Editing a minibinder against a Micromonospora DUF5666 protein

A binder at this site had to cover greasy patches of leucine and valine on the target's strands while accommodating the arginines, glutamates and exposed backbone around them. Burying the nonpolar groups without stranding the polar ones was the chemical problem. The target was a DUF5666 domain-containing protein from an unclassified Micromonospora, and the binder was a helical miniprotein of 68 residues. All structures and outcomes here were predicted by a model, and none was checked by experiment.

Target sequence: MGVPWSRRKLLITGSAAAAGGAAAVAVTSPADAAPPPAPGINVVEAVAGRQVSVRARTAPADRPRQFDGALRTLEAQALPYGWALRGGDLVLVEDSTGTAVAVPLHREVVGRVAKVAADAITVDGQQIRLDPRTLLYVGEAVEPLVGFTARHLRAGDSVALQCLDNRRDGTLTVHFMRLLARA

Starting binder, the first running best: GLSEDEIMILFAKMDLTLFKRGYHDYSEASDIIDRFLDELAEEDEDEYEDMTVEEYVEKFIEFLERLQ

Backbone model:
């Protein structure tokens, strides 16, 4: 019956591995007297070097989601193929033995590229922004392509995208991309 | 089944679980999640139709323990 992964199963029918989300940026609270971020969905308020300030989503009393929690600080870890959060990005925070740990929230988009522009593509009727930090994996590659640009894509390409849903400007931006099939 | 928000949260929780276990590389983490989802898809749909995000995370943790 209603398989909770039916959308993803349909999208994973090709020969290439379907994209799942993995933490590209993990952040921890500083070890000090400041209270850790509240667990759950938080929005990034600001990034200053490795310091990431976040606010928790408040109780769902309003129609639009609100992030009015107290400002808290996390420290981004340096990871391979580094990626930087922006103000407005969403993260999931969990408590982990006296240290808060967080990962970005992603929205998956899978489909054929209808249009390619210098800083955006259209997939499944949605305009999705590209970023120089977007990590492109071609087919079954285990390493991302260095120096990603829109020129690596063509209309008709099949892609699986893990997108950041930025609350400040309402954009979807590709964090991870797997090129499933060339047109 | 899960809402779109719950699906996003589930994947974030799986990402976090993998991160805490030392899986910091996207390609490796993605492969592990895909393998879990493939195994889940082979099982009886009726068992998983009404599972919560937390129950899925428990299954994912059990899956990770079998990988050792």
């Amino acid at each position: 019956m209603g398989v909770p992964w039916s959308r993803r199963k349909l999208l994973i029918t090709g020969s290439a591995a379907a994209a799942g989300g993995a933490a590209a940026v993990a952040v921890t609270s500083p070890a000090d007297a400041a209270p850790p971020p509240a667990p759950g969905i938080n929005v990034v308020e600001a990034v200053a070097g490795r310091q990431v300030s976040v606010r928790a989503r408040t109780a769902p009393a309003d129609r639009p989601r609100q992030f009015d929690g107290a400002l808290r600080t996390l420290e981004a870890q340096a990871l391979p193929y580094g990626w930087a959060l922006r103000g407005g990005d969403l993260v999931l925070v969990e408590d982990s033995t006296g240290t808060a740990v967080a990962v970005p929230l992603h929205r998956e988009v899978v489909g054929r590229v209808a249009k390619v522009a210098a800083d955006a593509i259209t997939v499944d009727g949605q305009q999705i922004r590209l970023d120089p930090r977007t990590l492109l994996y071609v087919g079954e590659a285990v390493e991302p392509l260095v120096g990603f640009t829109a020129r690596h894509l063509r209309a008709g390409d099949s892609v699986a995208l893990q997108c950041l849903d930025n609350r400040r400007d309402g954009t979807l931006t590709v964090h991870f991309m797997r090129l499933l099939a060339r047109a | 089944g899960l809402s779109e928000d719950e699906i996003m949260i589930l994947f974030a929780k799986m990402d976090l679980t993998l991160f805490k276990r030392g899986y910091h590389d996207y390609s490796e983490a993605s492969d592990i999640i895909d393998r879990f989802l493939d195994e889940l898809a082979e099982e009886d749909e009726d068992e998983y139709e009404d599972m919560t995000v937390e129950e899925y995370v428990e299954k994912f943790i059990e899956f990770l323990e079998r990988l050792q």

Round 1 changed lysine 13 to proline in the binder's first helix, where the lysine lay against target Leu92 and formed a salt bridge with target Glu94. The modelled interface deteriorated sharply, and no reliable binding position emerged. Proline has neither a charge nor a backbone NH, so it probably cost the salt bridge and distorted the helix.

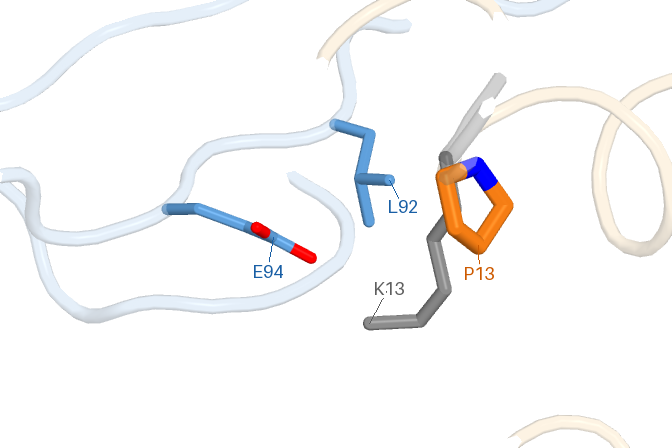
Lysine 13 to proline, laid onto the earlier pose beside target Leu92 and Glu94, with the old side chain gray, the new one orange and target residues blue. Dashes in these pictures mark polar contacts in a single prediction; the text counts only contacts that most of the models share.

Round 2 took phenylalanine 11 to arginine, replacing a first-helix ring that rested on target Arg8. Computed binding went up, and this variant became the running best. The binder resettled, with Arg11 lying against target Ala19 and Gly20 and hydrogen bonding to their backbone. A long hydrogen-bond donor plausibly suited those exposed carbonyls better than a ring.

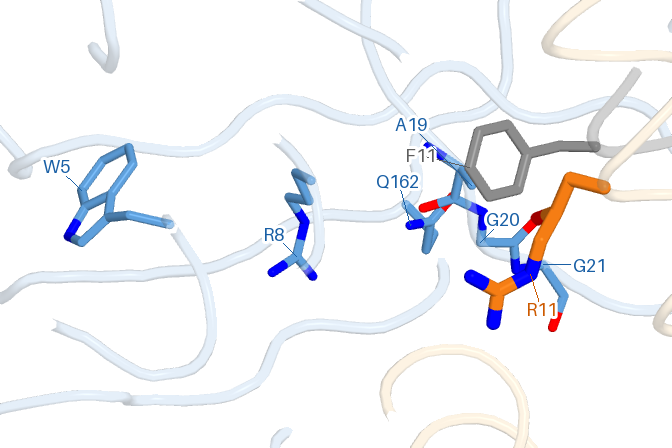
Phenylalanine 11 to arginine, with target Arg8, Ala19 and Gly20.

Round 3 tried serine 27 to tryptophan in the second helix. The serine touched target Tyr137 and Val142 and hydrogen bonded to target Arg178 and the Ala141 backbone. The variant was predicted to bind far worse. Tryptophan still touched all these residues, but the binder moved and the hydrogen bond to Arg178 disappeared, suggesting too much bulk for a small polar niche.

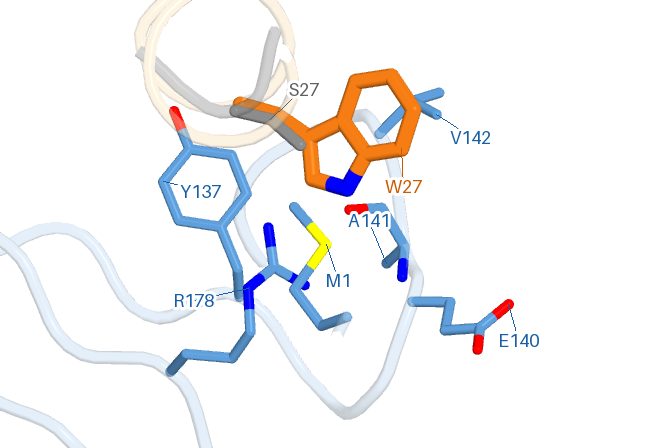
Serine 27 to tryptophan, with target Tyr137, Ala141, Val142 and Arg178.

In round 4, arginine 11 to methionine replaced the side chain bonded to the backbone of target Ala19 and Gly20. It underperformed in silico. Methionine found no lasting partner, and the repositioned binder lost other contacts, including the salt bridge from its Asp34 to target Arg7. Length without a polar tip seemed insufficient.

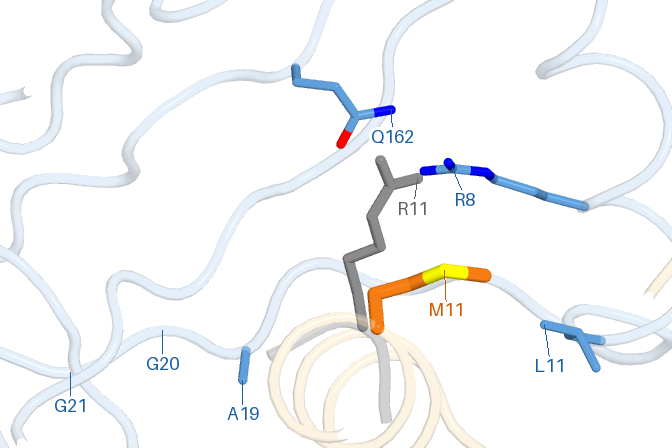
Arginine 11 to methionine, with target Ala19, Gly20 and Gly21.

Round 5 shortened leucine 16 to valine, at a first-helix position resting on target Val103. Computed binding fell steeply. Valine touched target Glu94, Val101 and Val103, but the binder shifted, its Asp5 leaving target Ile41 and Arg57 and its Ile9 leaving target Leu92. The shorter, branched side chain may have pulled the helix out of place.

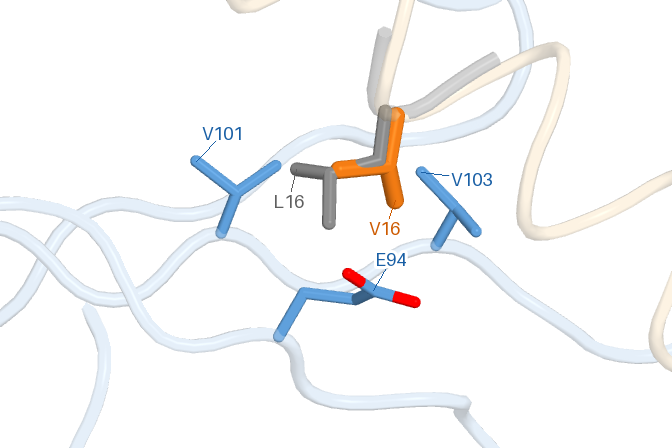
Leucine 16 to valine, with the old binder laid onto the new pose beside target Glu94, Val101 and Val103.

Round 6 changed serine 27 to alanine, removing the hydroxyl beside target Ala141 and Arg178. The edit was predicted to be harmless but brought no gain, so serine stayed. In an altered pose, alanine touched only target Val142. The contacts did not explain why losing the hydrogen bonds cost so little.

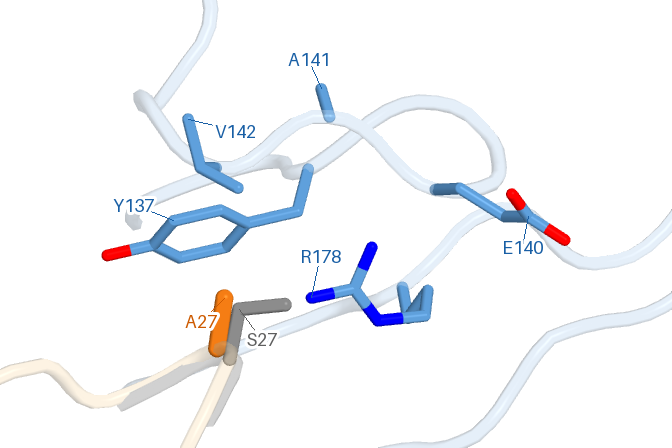
Serine 27 to alanine, with target Ala141, Val142 and Arg178.

Round 7 trimmed leucine 40 to alanine where the second helix met target Leu10. The modelled interface deteriorated. Alanine made no persistent contact, and as the binder moved, its Ser27 lost hold of target Tyr137, Ala141 and Arg178. The leucine pairing probably steadied the whole helix.

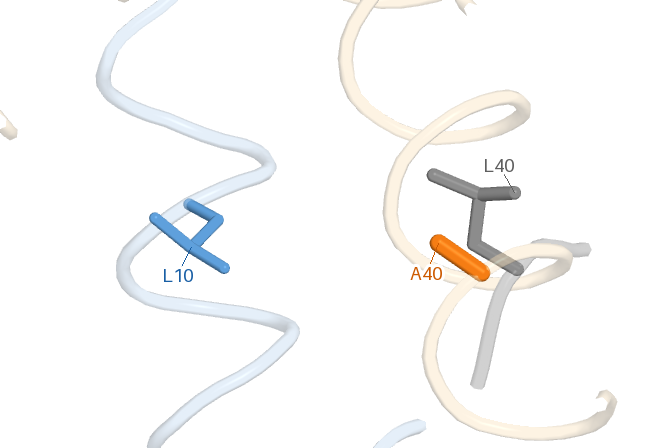
Leucine 40 to alanine, with target Leu10.

Round 8 enlarged alanine 12 to leucine, where a first-helix methyl group sat against target Leu92 and Val103. This was predicted to be very harmful, and the model could not place the binder with confidence. The helix likely approached these strands too closely to admit a leucine.

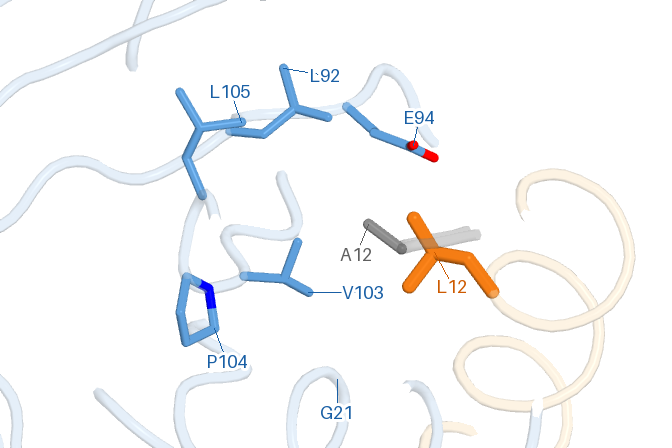
Alanine 12 to leucine, with target Leu92, Glu94 and Val103.

Round 9 lengthened aspartate 15 to glutamate, at a first-helix position that touched and hydrogen bonded to target Tyr81. Computed binding held level, and aspartate was kept. The binder adjusted, retaining contact with Tyr81 and now forming a backbone hydrogen bond, so either acid apparently fitted.

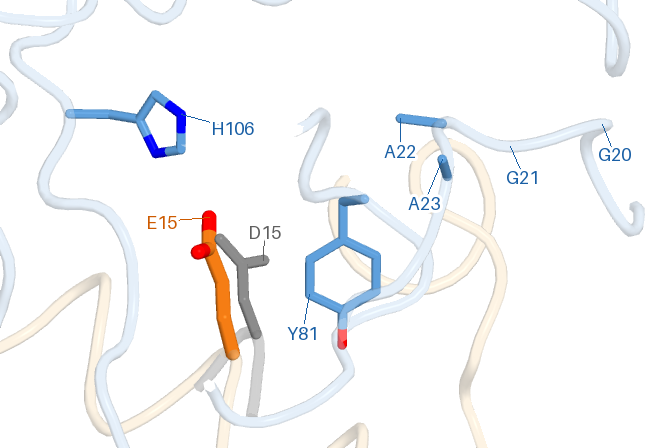
Aspartate 15 to glutamate, with target Tyr81 and His106.

In round 10, glutamate 4 to asparagine neutralized the first-helix residue that formed a salt bridge with target Arg107. The variant was predicted to bind worse. Asparagine had no stable partner, and the displaced binder also lost contacts with target Val103, Leu92 and Leu79. The charge pair may have pinned the start of the helix.

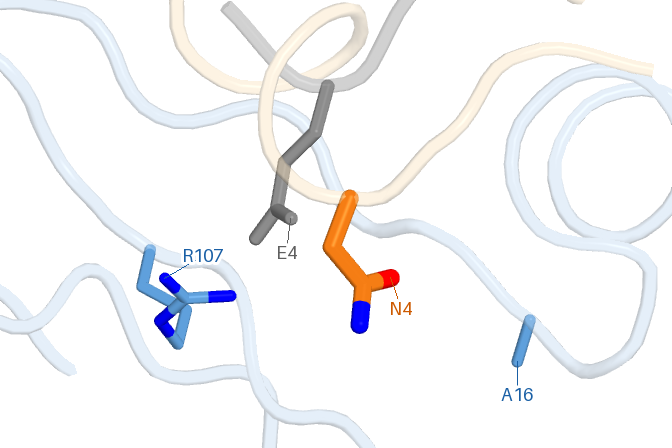
Glutamate 4 to asparagine, with target Ala16 and Arg107.

Round 11 changed aspartate 25 to asparagine in the loop before the second helix, where the aspartate only grazed target Tyr81. The modelled interface improved, and this variant, carrying Arg11 as well, became the running best. Asn25 hydrogen bonded to the backbone of target Val142. Elsewhere, binder Ile7 met target Ile12, while binder Lys13 left target Leu92. An amide can donate a hydrogen bond where a carboxylate cannot, and losing a negative charge near target Glu143 may also have helped.

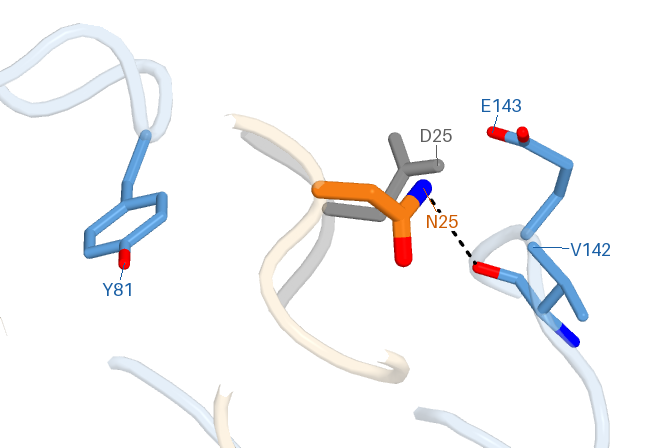
Aspartate 25 to asparagine, with target Tyr81, Val142 and Glu143.

Round 12 repeated serine 27 to alanine on this new background, where serine still bonded to target Ala141 and Arg178. Computed binding went down. Alanine stayed against target Tyr137 and Val142 but formed no hydrogen bonds. Given round 6, the hydroxyl's value seemed to depend on the surrounding design.

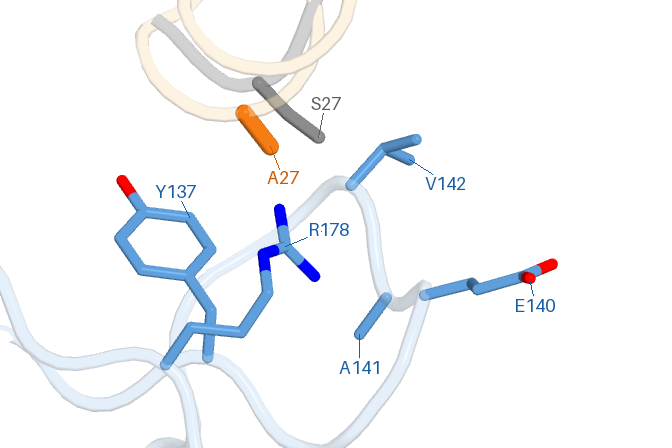
Serine 27 to alanine, with target Tyr137, Ala141, Val142 and Arg178.

Round 13 tried serine 27 to phenylalanine, in the same niche between target Tyr137, Ala141, Val142 and Arg178. It underperformed the running best in silico. The ring lay against target Glu140, Val142 and Arg178 without hydrogen bonding, and the binder gained contacts with target Leu92 and Ala78. Extra packing apparently did not compensate for the lost polar fit.

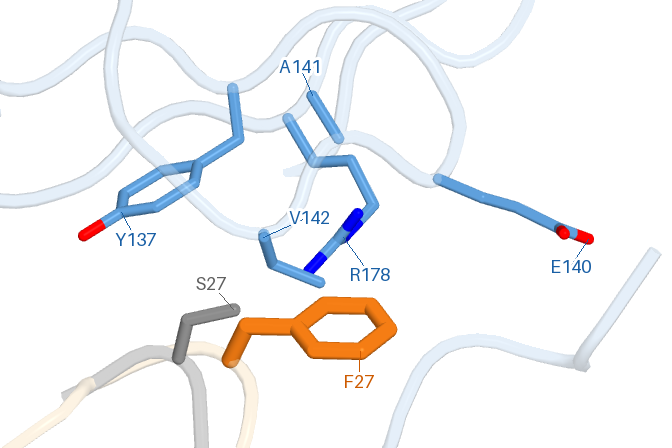
Serine 27 to phenylalanine, with target Glu140, Val142 and Arg178.

Round 14 changed phenylalanine 19 to histidine, swapping the first-helix ring that covered target Leu79 and Pro80. Computed binding was essentially unchanged, and phenylalanine remained. Histidine kept both contacts and added a hydrogen bond to the backbone of target Ala78, while binder Asp15 engaged target Pro80 and Tyr81. The cost of taking polar groups out of water may have offset these gains.

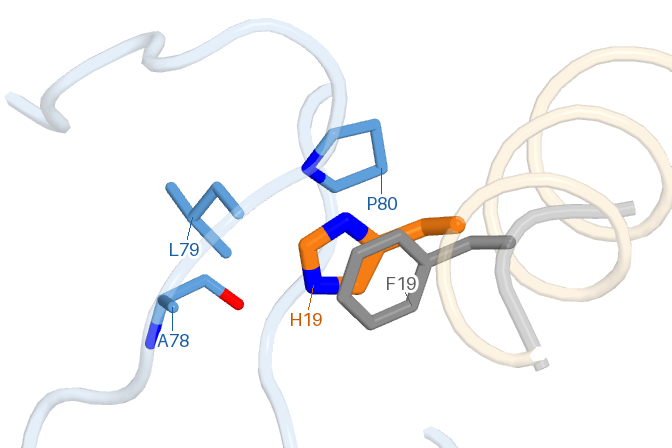
Phenylalanine 19 to histidine, with target Ala78, Leu79 and Pro80.

Round 15 revisited serine 27 to tryptophan, now next to Asn25, again replacing the residue bonded to target Ala141 and Arg178. The edit was predicted to be harmful. The binder moved, leaving the ring against target Glu140 and Arg178, away from Tyr137 and Val142 and without hydrogen bonds. Bulk again seemed a poor fit.

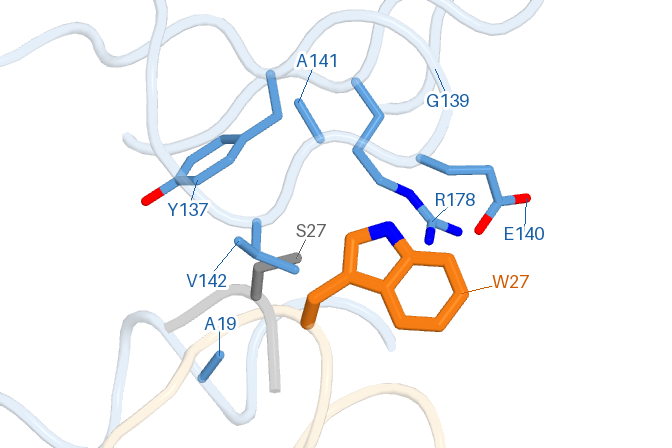
Serine 27 to tryptophan, with target Tyr137, Glu140, Val142 and Arg178.

Round 16 took tyrosine 23 to lysine, at a loop position that just brushed target Tyr81. The modelled interface deteriorated. Lysine made no lasting contact. Binder Leu2 gained a backbone hydrogen bond with target Ser15, but binder Ile7 left target Ile12 and binder Asp38 lost its salt bridge to target Arg7. The local contacts did not explain these distant changes.

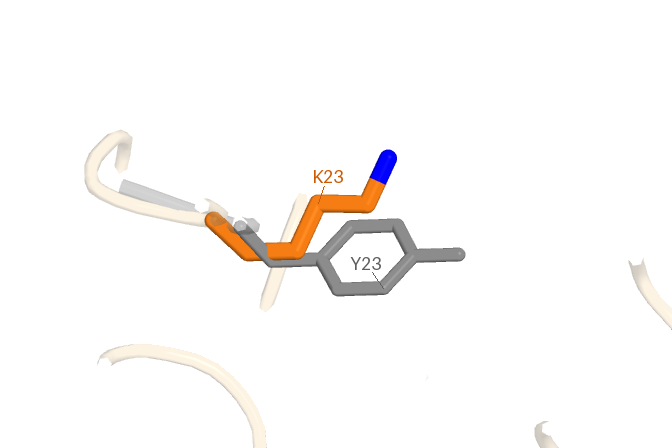
Tyrosine 23 to lysine, with no target residue near enough to be drawn.

Round 17 changed glutamate 45 to glutamine, in a loop that had no regular contact with the target. The edit was predicted to be neutral and was not kept. Glutamine also stayed clear of the target, which probably explained the indifference, although binder Phe19 picked up target Ala78.

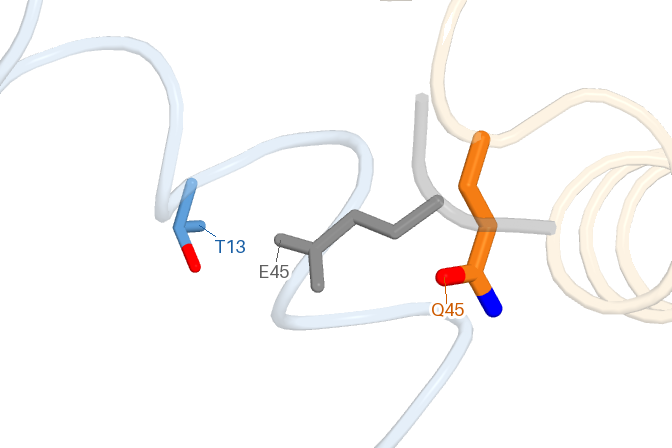
Glutamate 45 to glutamine, with target Thr13.

The best design overall came from round 11 and combined phenylalanine 11 to arginine with aspartate 25 to asparagine. It was predicted to bind far better than the start, with a confidently modelled interface. Arg11 no longer showed a steady target contact in this final model, so its backbone hydrogen bonds may not have been the whole reason it helped.

Final binder: GLSEDEIMILRAKMDLTLFKRGYHNYSEASDIIDRFLDELAEEDEDEYEDMTVEEYVEKFIEFLERLQ

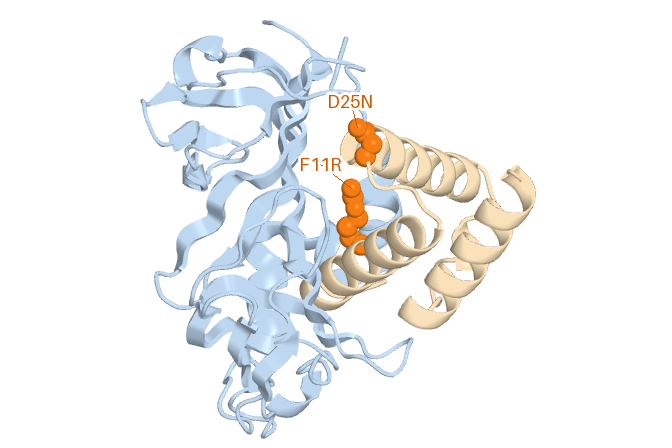
The final complex, with the target pale blue, the binder pale orange and the side chains that differ from the start as orange spheres.

The predictions favored a first helix fitted closely to the target's strands, with a small Ala12 against target Leu92 and Val103 and a full-length Leu16 over target Val101 and Val103. Around these they favored binder Glu4 facing target Arg107, binder Lys13 facing target Glu94, and arginine over a nonpolar residue at binder position 11. Further along, they favored a neutral amide at binder position 25 for the backbone of target Val142, a small hydroxyl at 27 for target Ala141 and Arg178, and leucine at 40 against target Leu10. Binder positions 15, 19 and 45 tolerated the similar residues tried. The changes to avoid, according to the model, were proline at 13, bulk at 12 or 27, shorter side chains at 16 or 40, loss of the acid at 4, and lysine in place of Tyr23.